An antibody binding this site on a Bacillota acylphosphatase faces a mixed chemical problem. An exposed phenylalanine lies near positively charged side chains and a glycine-rich loop that offers mostly backbone, so one binding surface has to accommodate both oily and polar groups.

The target sequence: MKRYQFIVKGRVQGVGFRAFTQQKAAQLGLTGYVMNQMDNSVEIEAQGEENTLTKFQSALQKGSPFSAVDEVQAQEKQVHDHERSFSIRY

The starting antibody Fv: VH: QVQLVQSGAEVKKPGSSVKVSCKASGYTFKNYLTHWVRQAPGQGLEWMGIINPKNGNAYYNQRFKGRVTITADESTSTAYMELSSLRSEDTAVYYCARDSEDGPLLAYWGQGTLVTVSS VL: DIVMTQTPLSLSVTPGQPASISCRSSQSLLNDDGIINLHWYLQKPGQSPQLLIYKVSNRASGVPDRFSGSGSGTDFTLKISRVEAEDVGVYYCMQINEYPATFGQGTKLEIK

Modelled complex:
Amino acid sequence: MKRYQFIVKGRVQGVGFRAFTQQKAAQLGLTGYVMNQMDNSVEIEAQGEENTLTKFQSALQKGSPFSAVDEVQAQEKQVHDHERSFSIRY
Amino acid sequence: QVQLVQSGAEVKKPGSSVKVSCKASGYTFKNYLTHWVRQAPGQGLEWMGIINPKNGNAYYNQRFKGRVTITADESTSTAYMELSSLRSEDTAVYYCARDSEDGPLLAYWGQGTLVTVSS
Amino acid sequence: DIVMTQTPLSLSVTPGQPASISCRSSQSLLNDDGIINLHWYLQKPGQSPQLLIYKVSNRASGVPDRFSGSGSGTDFTLKISRVEAEDVGVYYCMQINEYPATFGQGTKLEIK
Repeated sequence: MKRYQFIVKGRVQGVGFRAFTQQKAAQLGLTGYVMNQMDNSVEIEAQGEENTLTKFQSALQKGSPFSAVDEVQAQEKQVHDHERSFSIRY
Repeated sequence: QVQLVQSGAEVKKPGSSVKVSCKASGYTFKNYLTHWVRQAPGQGLEWMGIINPKNGNAYYNQRFKGRVTITADESTSTAYMELSSLRSEDTAVYYCARDSEDGPLLAYWGQGTLVTVSS
Repeated sequence: DIVMTQTPLSLSVTPGQPASISCRSSQSLLNDDGIINLHWYLQKPGQSPQLLIYKVSNRASGVPDRFSGSGSGTDFTLKISRVEAEDVGVYYCMQINEYPATFGQGTKLEIK
């Protein structure tokens, strides 16, 4: 069980990226959140098995069909107890 | 100035393939998505797919059932669309278009390439 | 796939008179951040399509202010307050809110 913060840079807001992210996280059984940042990046925290998080990071690099991902930065975070879903934050 | 210049008209037989080129200039090719759209004679516009030239990732309209392949060559700032197993209903003008800083939209268009499929 | 339905399919307008084109989507075009990727293009005779209005109501660069867009949910409208001869062509609405992107059938505008 690991937790990572991902910061996704590029043209990633207004392109369905948060919905794409939530769908991928749910398909992979990850918990956490995704939200837009004021600097036009997208912030994600995701928690689950390390191999699953690697697949998730690869999906973020590809991005949603109409996004243009430039970079995905990753930083390990402390695991959260009792997290049960992956949500879009506004 | 942003410019997209496409390869010339082609006449093809059913069952063959066509590869249309789209050469970009006036912008940093890898920083923008390239779309492909077609228009059959007297008909409307049909979206075919999109590529991110930075990483080569592409998405396709499933109506083409895997017959379309979109690629990009950063060294020549050129996108390509290949349509295989051609049928008469594939006769159309094929366009490339570049997206925008303002979001996913077809901001700049190539001049179009007529592909005629006839026996 | 989201079906985009335009009405009317053709218009014949006296110069100086207004025109209105409707575009309806088969489902709501709301993004998770409240953005509606609904765009309008004009294809003049013998030309490639050109961007006219983006994200419902924003005029593209160089587009006269007699063009305006509005709408929400599933119903969208392009208005031309005073039609001019240069406005002749086929108008398309497009959604790129969901994969795959889809266009309306087109509305042909002619001068009477």

All structures and binding outcomes here come from computational prediction, not measurement. Residues are numbered sequentially along each chain, and the antibody's are marked heavy or light. Each mutant is compared with the baseline, the best design so far.

## Heavy 52 and 59

Is predicted binding stronger or weaker with heavy N52L/Y59W? Neither; it is about equal, and the baseline stays.

Heavy Leu52 rests against target Ala68, which the asparagine only grazed. Heavy Trp59 covers target Lys62, Ser64 and Pro65 as the tyrosine did, but loses the hydrogen bond to the Gly63 backbone. Gains and losses may cancel.

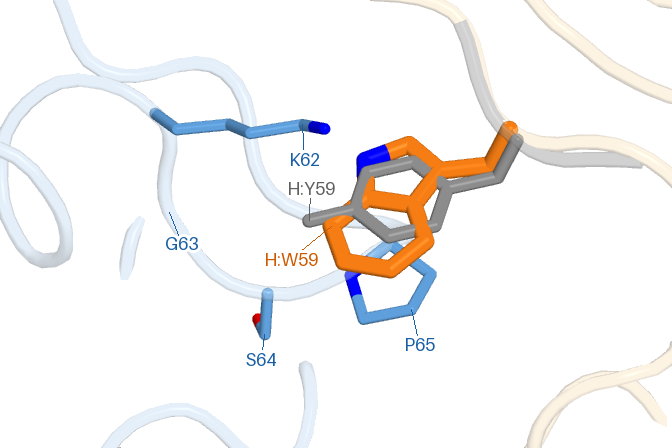
Heavy Y59W, with the old side chain gray, the new one orange, and target Lys62 through Pro65 blue. The close-ups each come from a single predicted structure, whose polar contacts are dashed; the text follows the consensus of the predictions, so the two can differ.

## Light 32 and 99

Is modelled binding worse or better with light D32Y/Y99L? Far worse, so both are dropped.

In the baseline, light Asp32 forms a salt bridge with target Arg18 and a hydrogen bond to the Ala19 backbone, while light Tyr99 lies against target Pro65 and Phe66. The mutant cannot be placed reliably, so losing the charge pair is only a plausible cause.

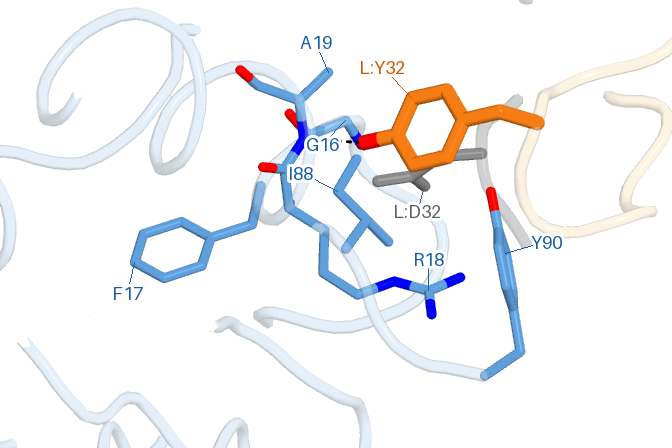
Light D32Y near target Arg18, Ala19 and Ile88.

## Heavy 54 and light 99

Does heavy K54H/light Y99L hurt predicted binding? Yes, badly, and the baseline stands.

Heavy Lys54 pairs with target Asp70, a salt bridge that a shorter, mostly neutral histidine would struggle to keep. Light Y99L also features in a second setback, but no dependable structure emerges, and either mutation could be responsible.

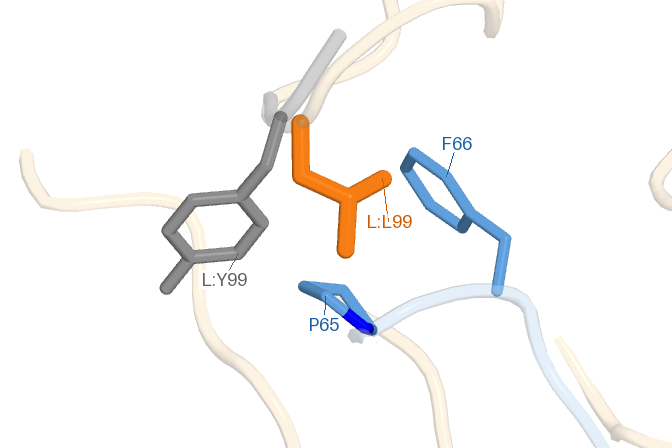
Light Y99L laid onto the baseline pose, beside target Pro65 and Phe66.

## Heavy 34 and 57

Does heavy T34M/N57V make the modelled complex less stable? No, it becomes more stable, and this mutant is the new baseline.

Heavy Val57 meets target Lys62 as the asparagine did, and may better suit the lysine's hydrocarbon stem. Heavy position 34 has no consistent target contact before or after, so any effect there is probably indirect. Heavy Pro104 also gains contact with target Arg11.

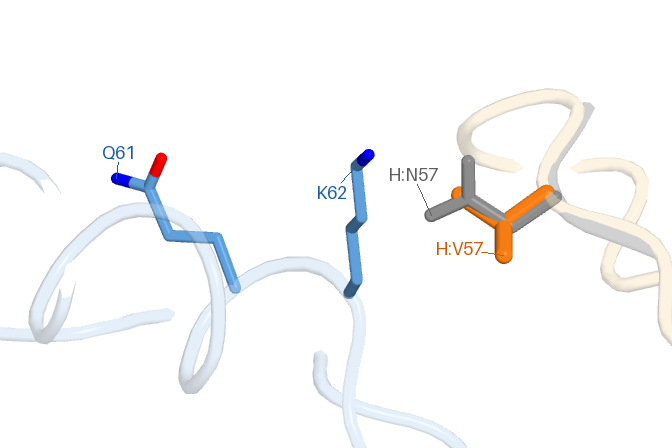
Heavy N57V beside target Gln61 and Lys62.

## Heavy 104 and light 32

Should we expect stronger or weaker binding from heavy P104L/light D32R? Much weaker, so neither is kept.

Heavy Pro104 sits against target Arg11, Val15 and Phe66, and the light Asp32 backbone hydrogen-bonds to target Arg18. The mutant's arrangement is uncertain, but removing proline may loosen its loop, and the new arginine may repel target Arg18.

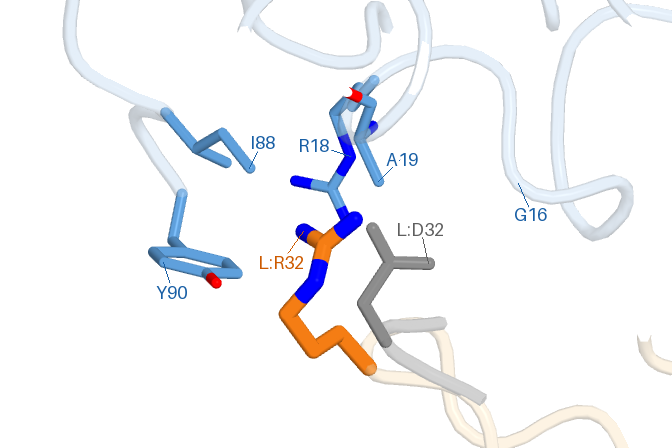
Light D32R laid onto the baseline pose, near target Gly16, Arg18 and Ala19.

## Heavy 33 and light 96

Is computed binding worse or better with heavy L33N/light I96L? Far worse, leaving the baseline unchanged.

Both original side chains touch target Phe66, and the mutant gives no trustworthy pose. A polar asparagine beside that ring seems more disruptive than exchanging isoleucine for its isomer, though this pair cannot separate the two.

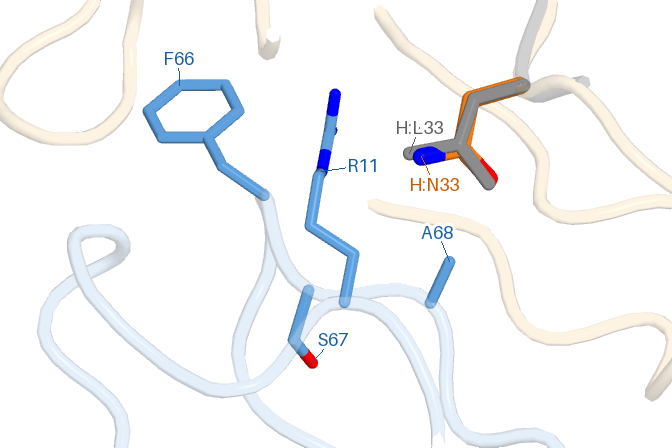
Heavy L33N laid onto the baseline pose, near target Phe66 and Ala68.

## Heavy 103 and light 96

Does heavy G103D/light I96V hurt expected binding? Yes, severely, and the pair is set aside.

The heavy Gly103 backbone hydrogen-bonds to target Arg11, and light Ile96 contacts target Phe66. Aspartate could restrict the loop, or valine could fall short of the ring. The modelled complex is too uncertain to say which.

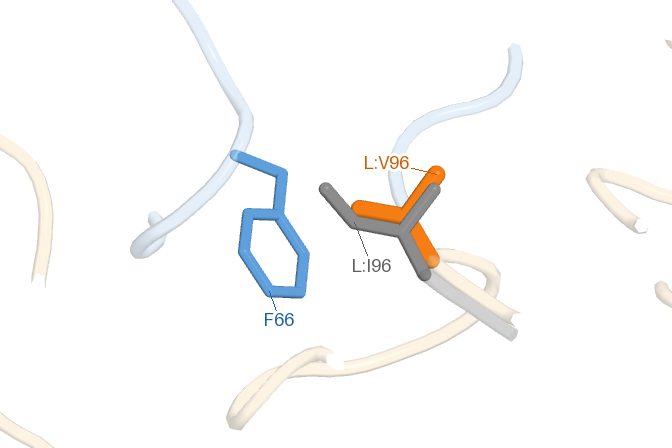
Light I96V laid onto the baseline pose, beside target Phe66.

## Light 99

Does light Y99G make the predicted association less stable? No, it becomes more stable, and glycine joins the baseline.

The tyrosine lay against target Pro65 and Phe66, whereas glycine hardly reaches Phe66. Meanwhile, light Asp32 gains hydrogen bonds to the backbone of target Arg18 and Ala19. Removing the side chain may let the antibody settle more favorably, something the still bulky leucine tried earlier might not allow.

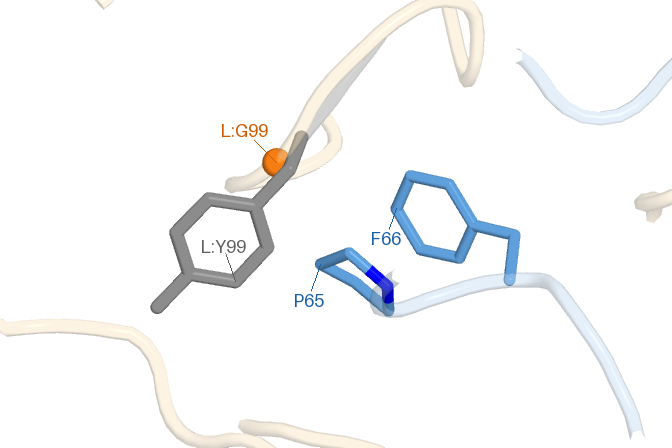
Light Y99G beside target Pro65 and Phe66.

## Light 98

Is modelled binding stronger or weaker with light E98W? Neither; it is about equal, so glutamate stays.

Light Glu98 only brushes target Phe66, while tryptophan leans on target Ala19. The added contact brings no evident benefit.

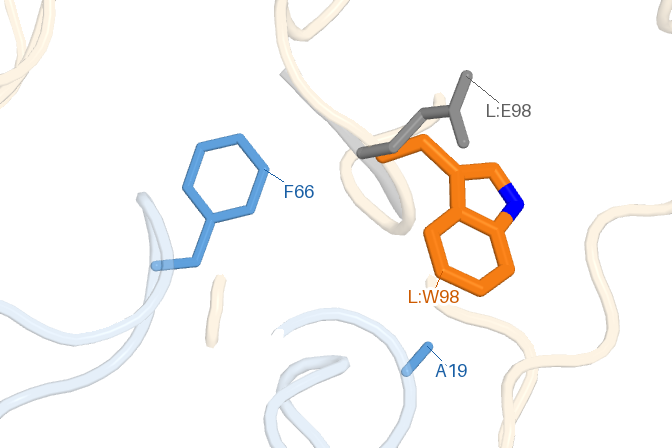
Light E98W with target Ala19 and Phe66.

## Heavy 103 and light 96 revisited

Is predicted binding worse or better with heavy G103D/light I96L? Better, and both enter the baseline.

Heavy Asp103 keeps the backbone hydrogen bond to target Arg11 and brings a complementary charge nearby. Light Leu96 stays against target Phe66, now joined by light Ala101. Each mutation appeared earlier in a pair that fared badly, which casts suspicion on their former partners, light I96V and heavy L33N. However, the baseline has since gained light Gly99, which may also matter.

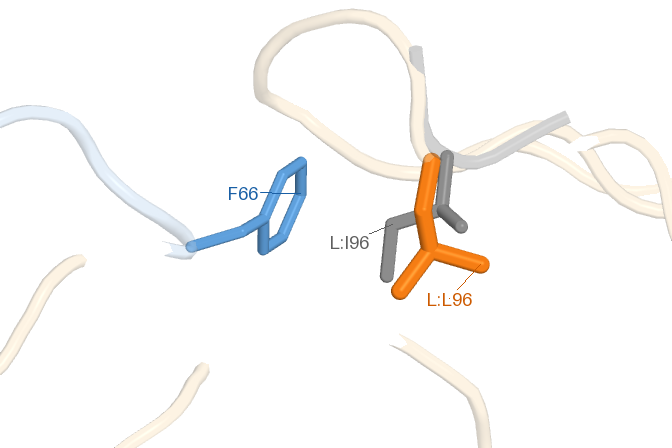
Light I96L beside target Phe66.

## Light 32 and 33

Does light D32I/D33R hurt computed binding? Yes, greatly, so both aspartates remain.

Light Asp32 hydrogen-bonds to the backbone of target Arg18 and Ala19. Light Asp33 forms a salt bridge with target Arg18 and hydrogen bonds to Asn36 and the Gly14 backbone. Their replacements offer only packing: isoleucine on target Arg18 and Tyr90, arginine on Gln13 and Gly14. Contacts shift elsewhere too, with light Asn37 losing its bond to target Gly14. This patch appears to prefer carboxylates, which can both accept hydrogen bonds and offset positive charge.

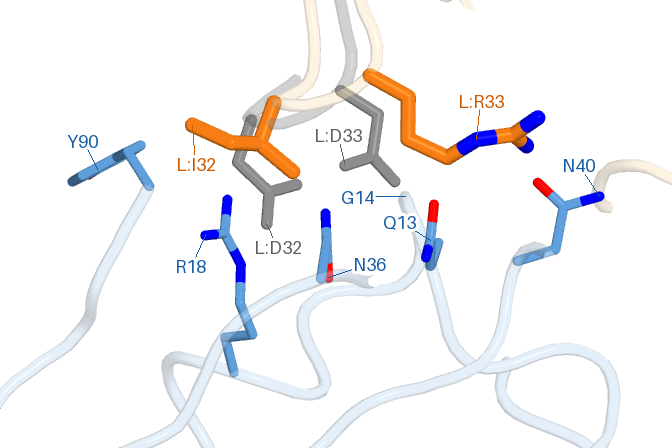
Light D32I/D33R near target Gln13, Gly14, Arg18 and Tyr90, with the baseline laid onto the new pose.

## Heavy 99 and light 98

Does heavy D99E/light E98T destabilize the modelled complex? Yes, by a wide margin, and neither carries forward.

Heavy Glu99 preserves the salt bridge to target Arg11, but neighboring heavy Ser100 loses its backbone hydrogen bond to that arginine. Light position 98 skims target Phe66 either way. The longer acid may disturb the geometry around Arg11, although the threonine cannot be cleared.

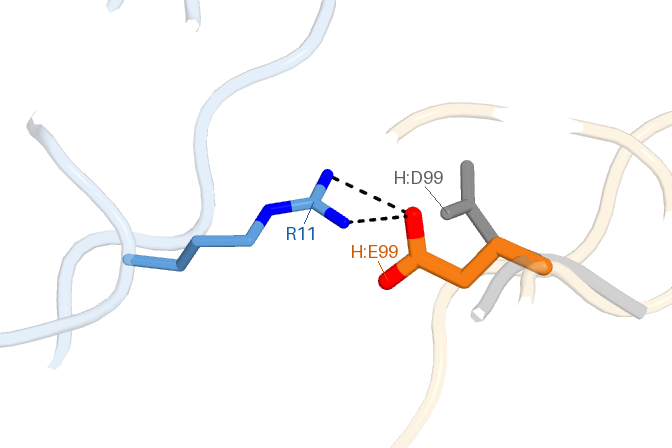
Heavy D99E beside target Arg11.

## Heavy 101 and light 35

Is binding expected to be stronger or weaker with heavy E101K/light I35V? Stronger, making this the new baseline.

Light Val35 fits against target Gly14, which isoleucine scarcely reached, perhaps because a smaller side chain lets the loops approach. Heavy position 101 stays at the fringe of target Arg11, and the contacts do not explain what its charge reversal contributes.

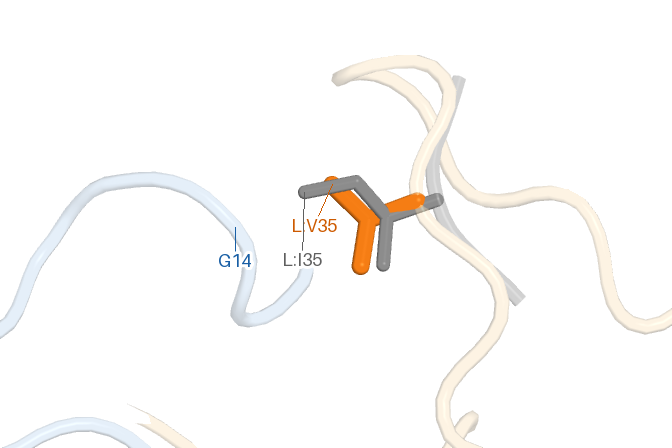
Light I35V beside target Gly14.

## Heavy 58 and 102

Is computed binding worse or better with heavy A58T/D102S? Better, and both are carried forward.

Before and after, heavy position 58 has only glancing contact with target Lys62, as does heavy position 102 with target Arg11. The contacts leave this gain unexplained.

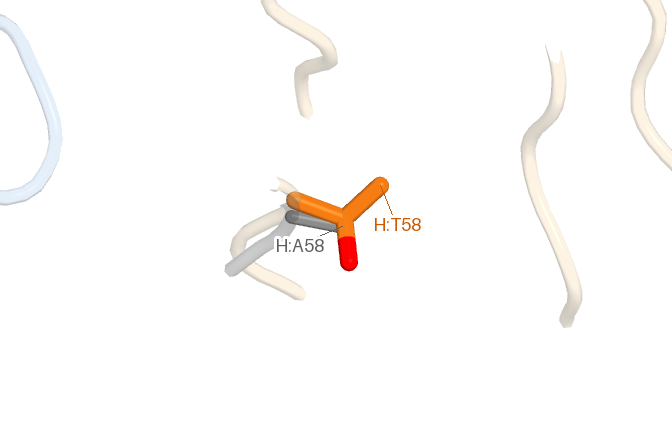
Heavy A58T, with no target residue close enough to draw.

## Heavy 33 and 57

Does heavy L33H/V57D hurt modelled binding? Yes, considerably, so the baseline holds.

Heavy His33 still meets target Ala68, heavy Asp57 still meets target Lys62, and the heavy Thr58 backbone gains a hydrogen bond to that lysine. Yet the aspartate forms no salt bridge. Both mutations may bury polar groups without repaying the cost of shedding water.

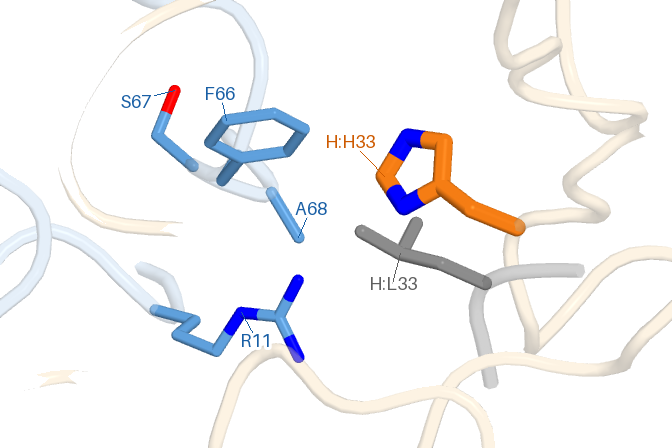
Heavy L33H near target Phe66, Ser67 and Ala68.

## Heavy 57 and light 96

Does heavy V57S/light L96I make the predicted association less stable? Yes, and both are discarded.

Heavy Ser57 largely gives up valine's contact with target Lys62. Light Ile96 still touches target Phe66, but light Ala101 no longer does, and light Asp32 loses its packing against target Arg18. Looser packing on either side could account for the decline.

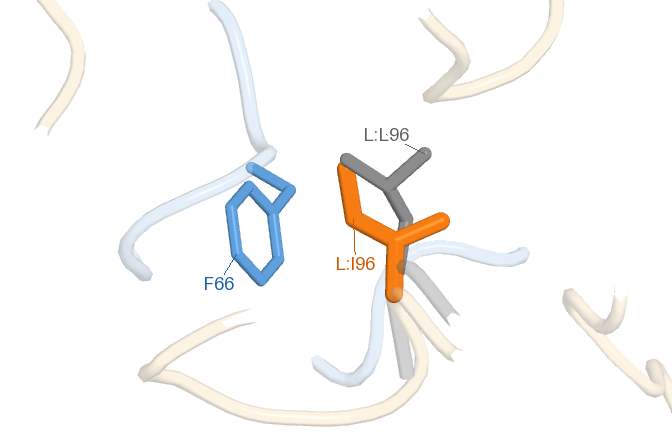
Light L96I beside target Phe66.

## What the target asks for

The best design is the baseline reached with heavy A58T/D102S. It also carries heavy T34M/N57V/E101K/G103D and light I35V/I96L/Y99G. It is predicted to bind far better than the start, with a confidently modelled interface.

Its sequence: VH: QVQLVQSGAEVKKPGSSVKVSCKASGYTFKNYLMHWVRQAPGQGLEWMGIINPKNGVTYYNQRFKGRVTITADESTSTAYMELSSLRSEDTAVYYCARDSKSDPLLAYWGQGTLVTVSS VL: DIVMTQTPLSLSVTPGQPASISCRSSQSLLNDDGVINLHWYLQKPGQSPQLLIYKVSNRASGVPDRFSGSGSGTDFTLKISRVEAEDVGVYYCMQLNEGPATFGQGTKLEIK

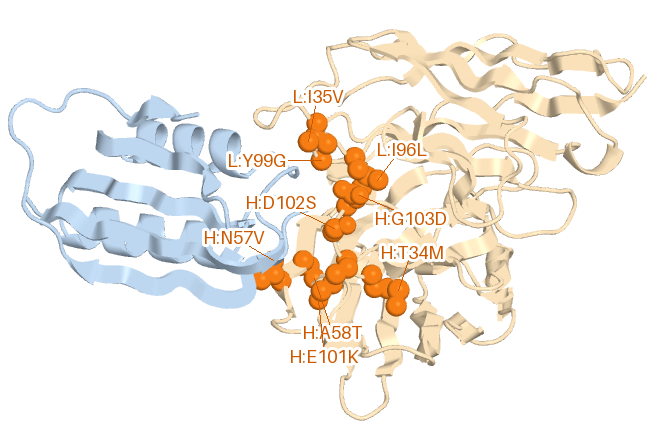
The whole final complex, with the target pale blue, the antibody pale orange and side chains that differ from the start as orange spheres.

The predictions favor short acids facing the target's arginines. Light Asp32 and Asp33 engage target Arg18 and the nearby backbone, helped by light Asn31, Val35 and Asn37 at target Gly14. Heavy Asp99 pairs with target Arg11, supported by the backbones of heavy Ser100 and Asp103. Heavy Lys54 supplies the opposite charge for target Asp70.

Around target Phe66, they favor a largely nonpolar cradle of heavy His35, Trp47 and Pro104 with light Leu96 and Ala101, and glycine at light 99. Hydrophobic heavy Leu33 and Val57 suit target Ala68 and Lys62, while heavy Tyr59 lies along the loop between them.

Although the evidence comes from paired mutations, the predictions argue against replacing the two light-chain aspartates, lengthening heavy Asp99, or making heavy 33 and 57 polar. They also give no reason to add bulk merely to gain contact.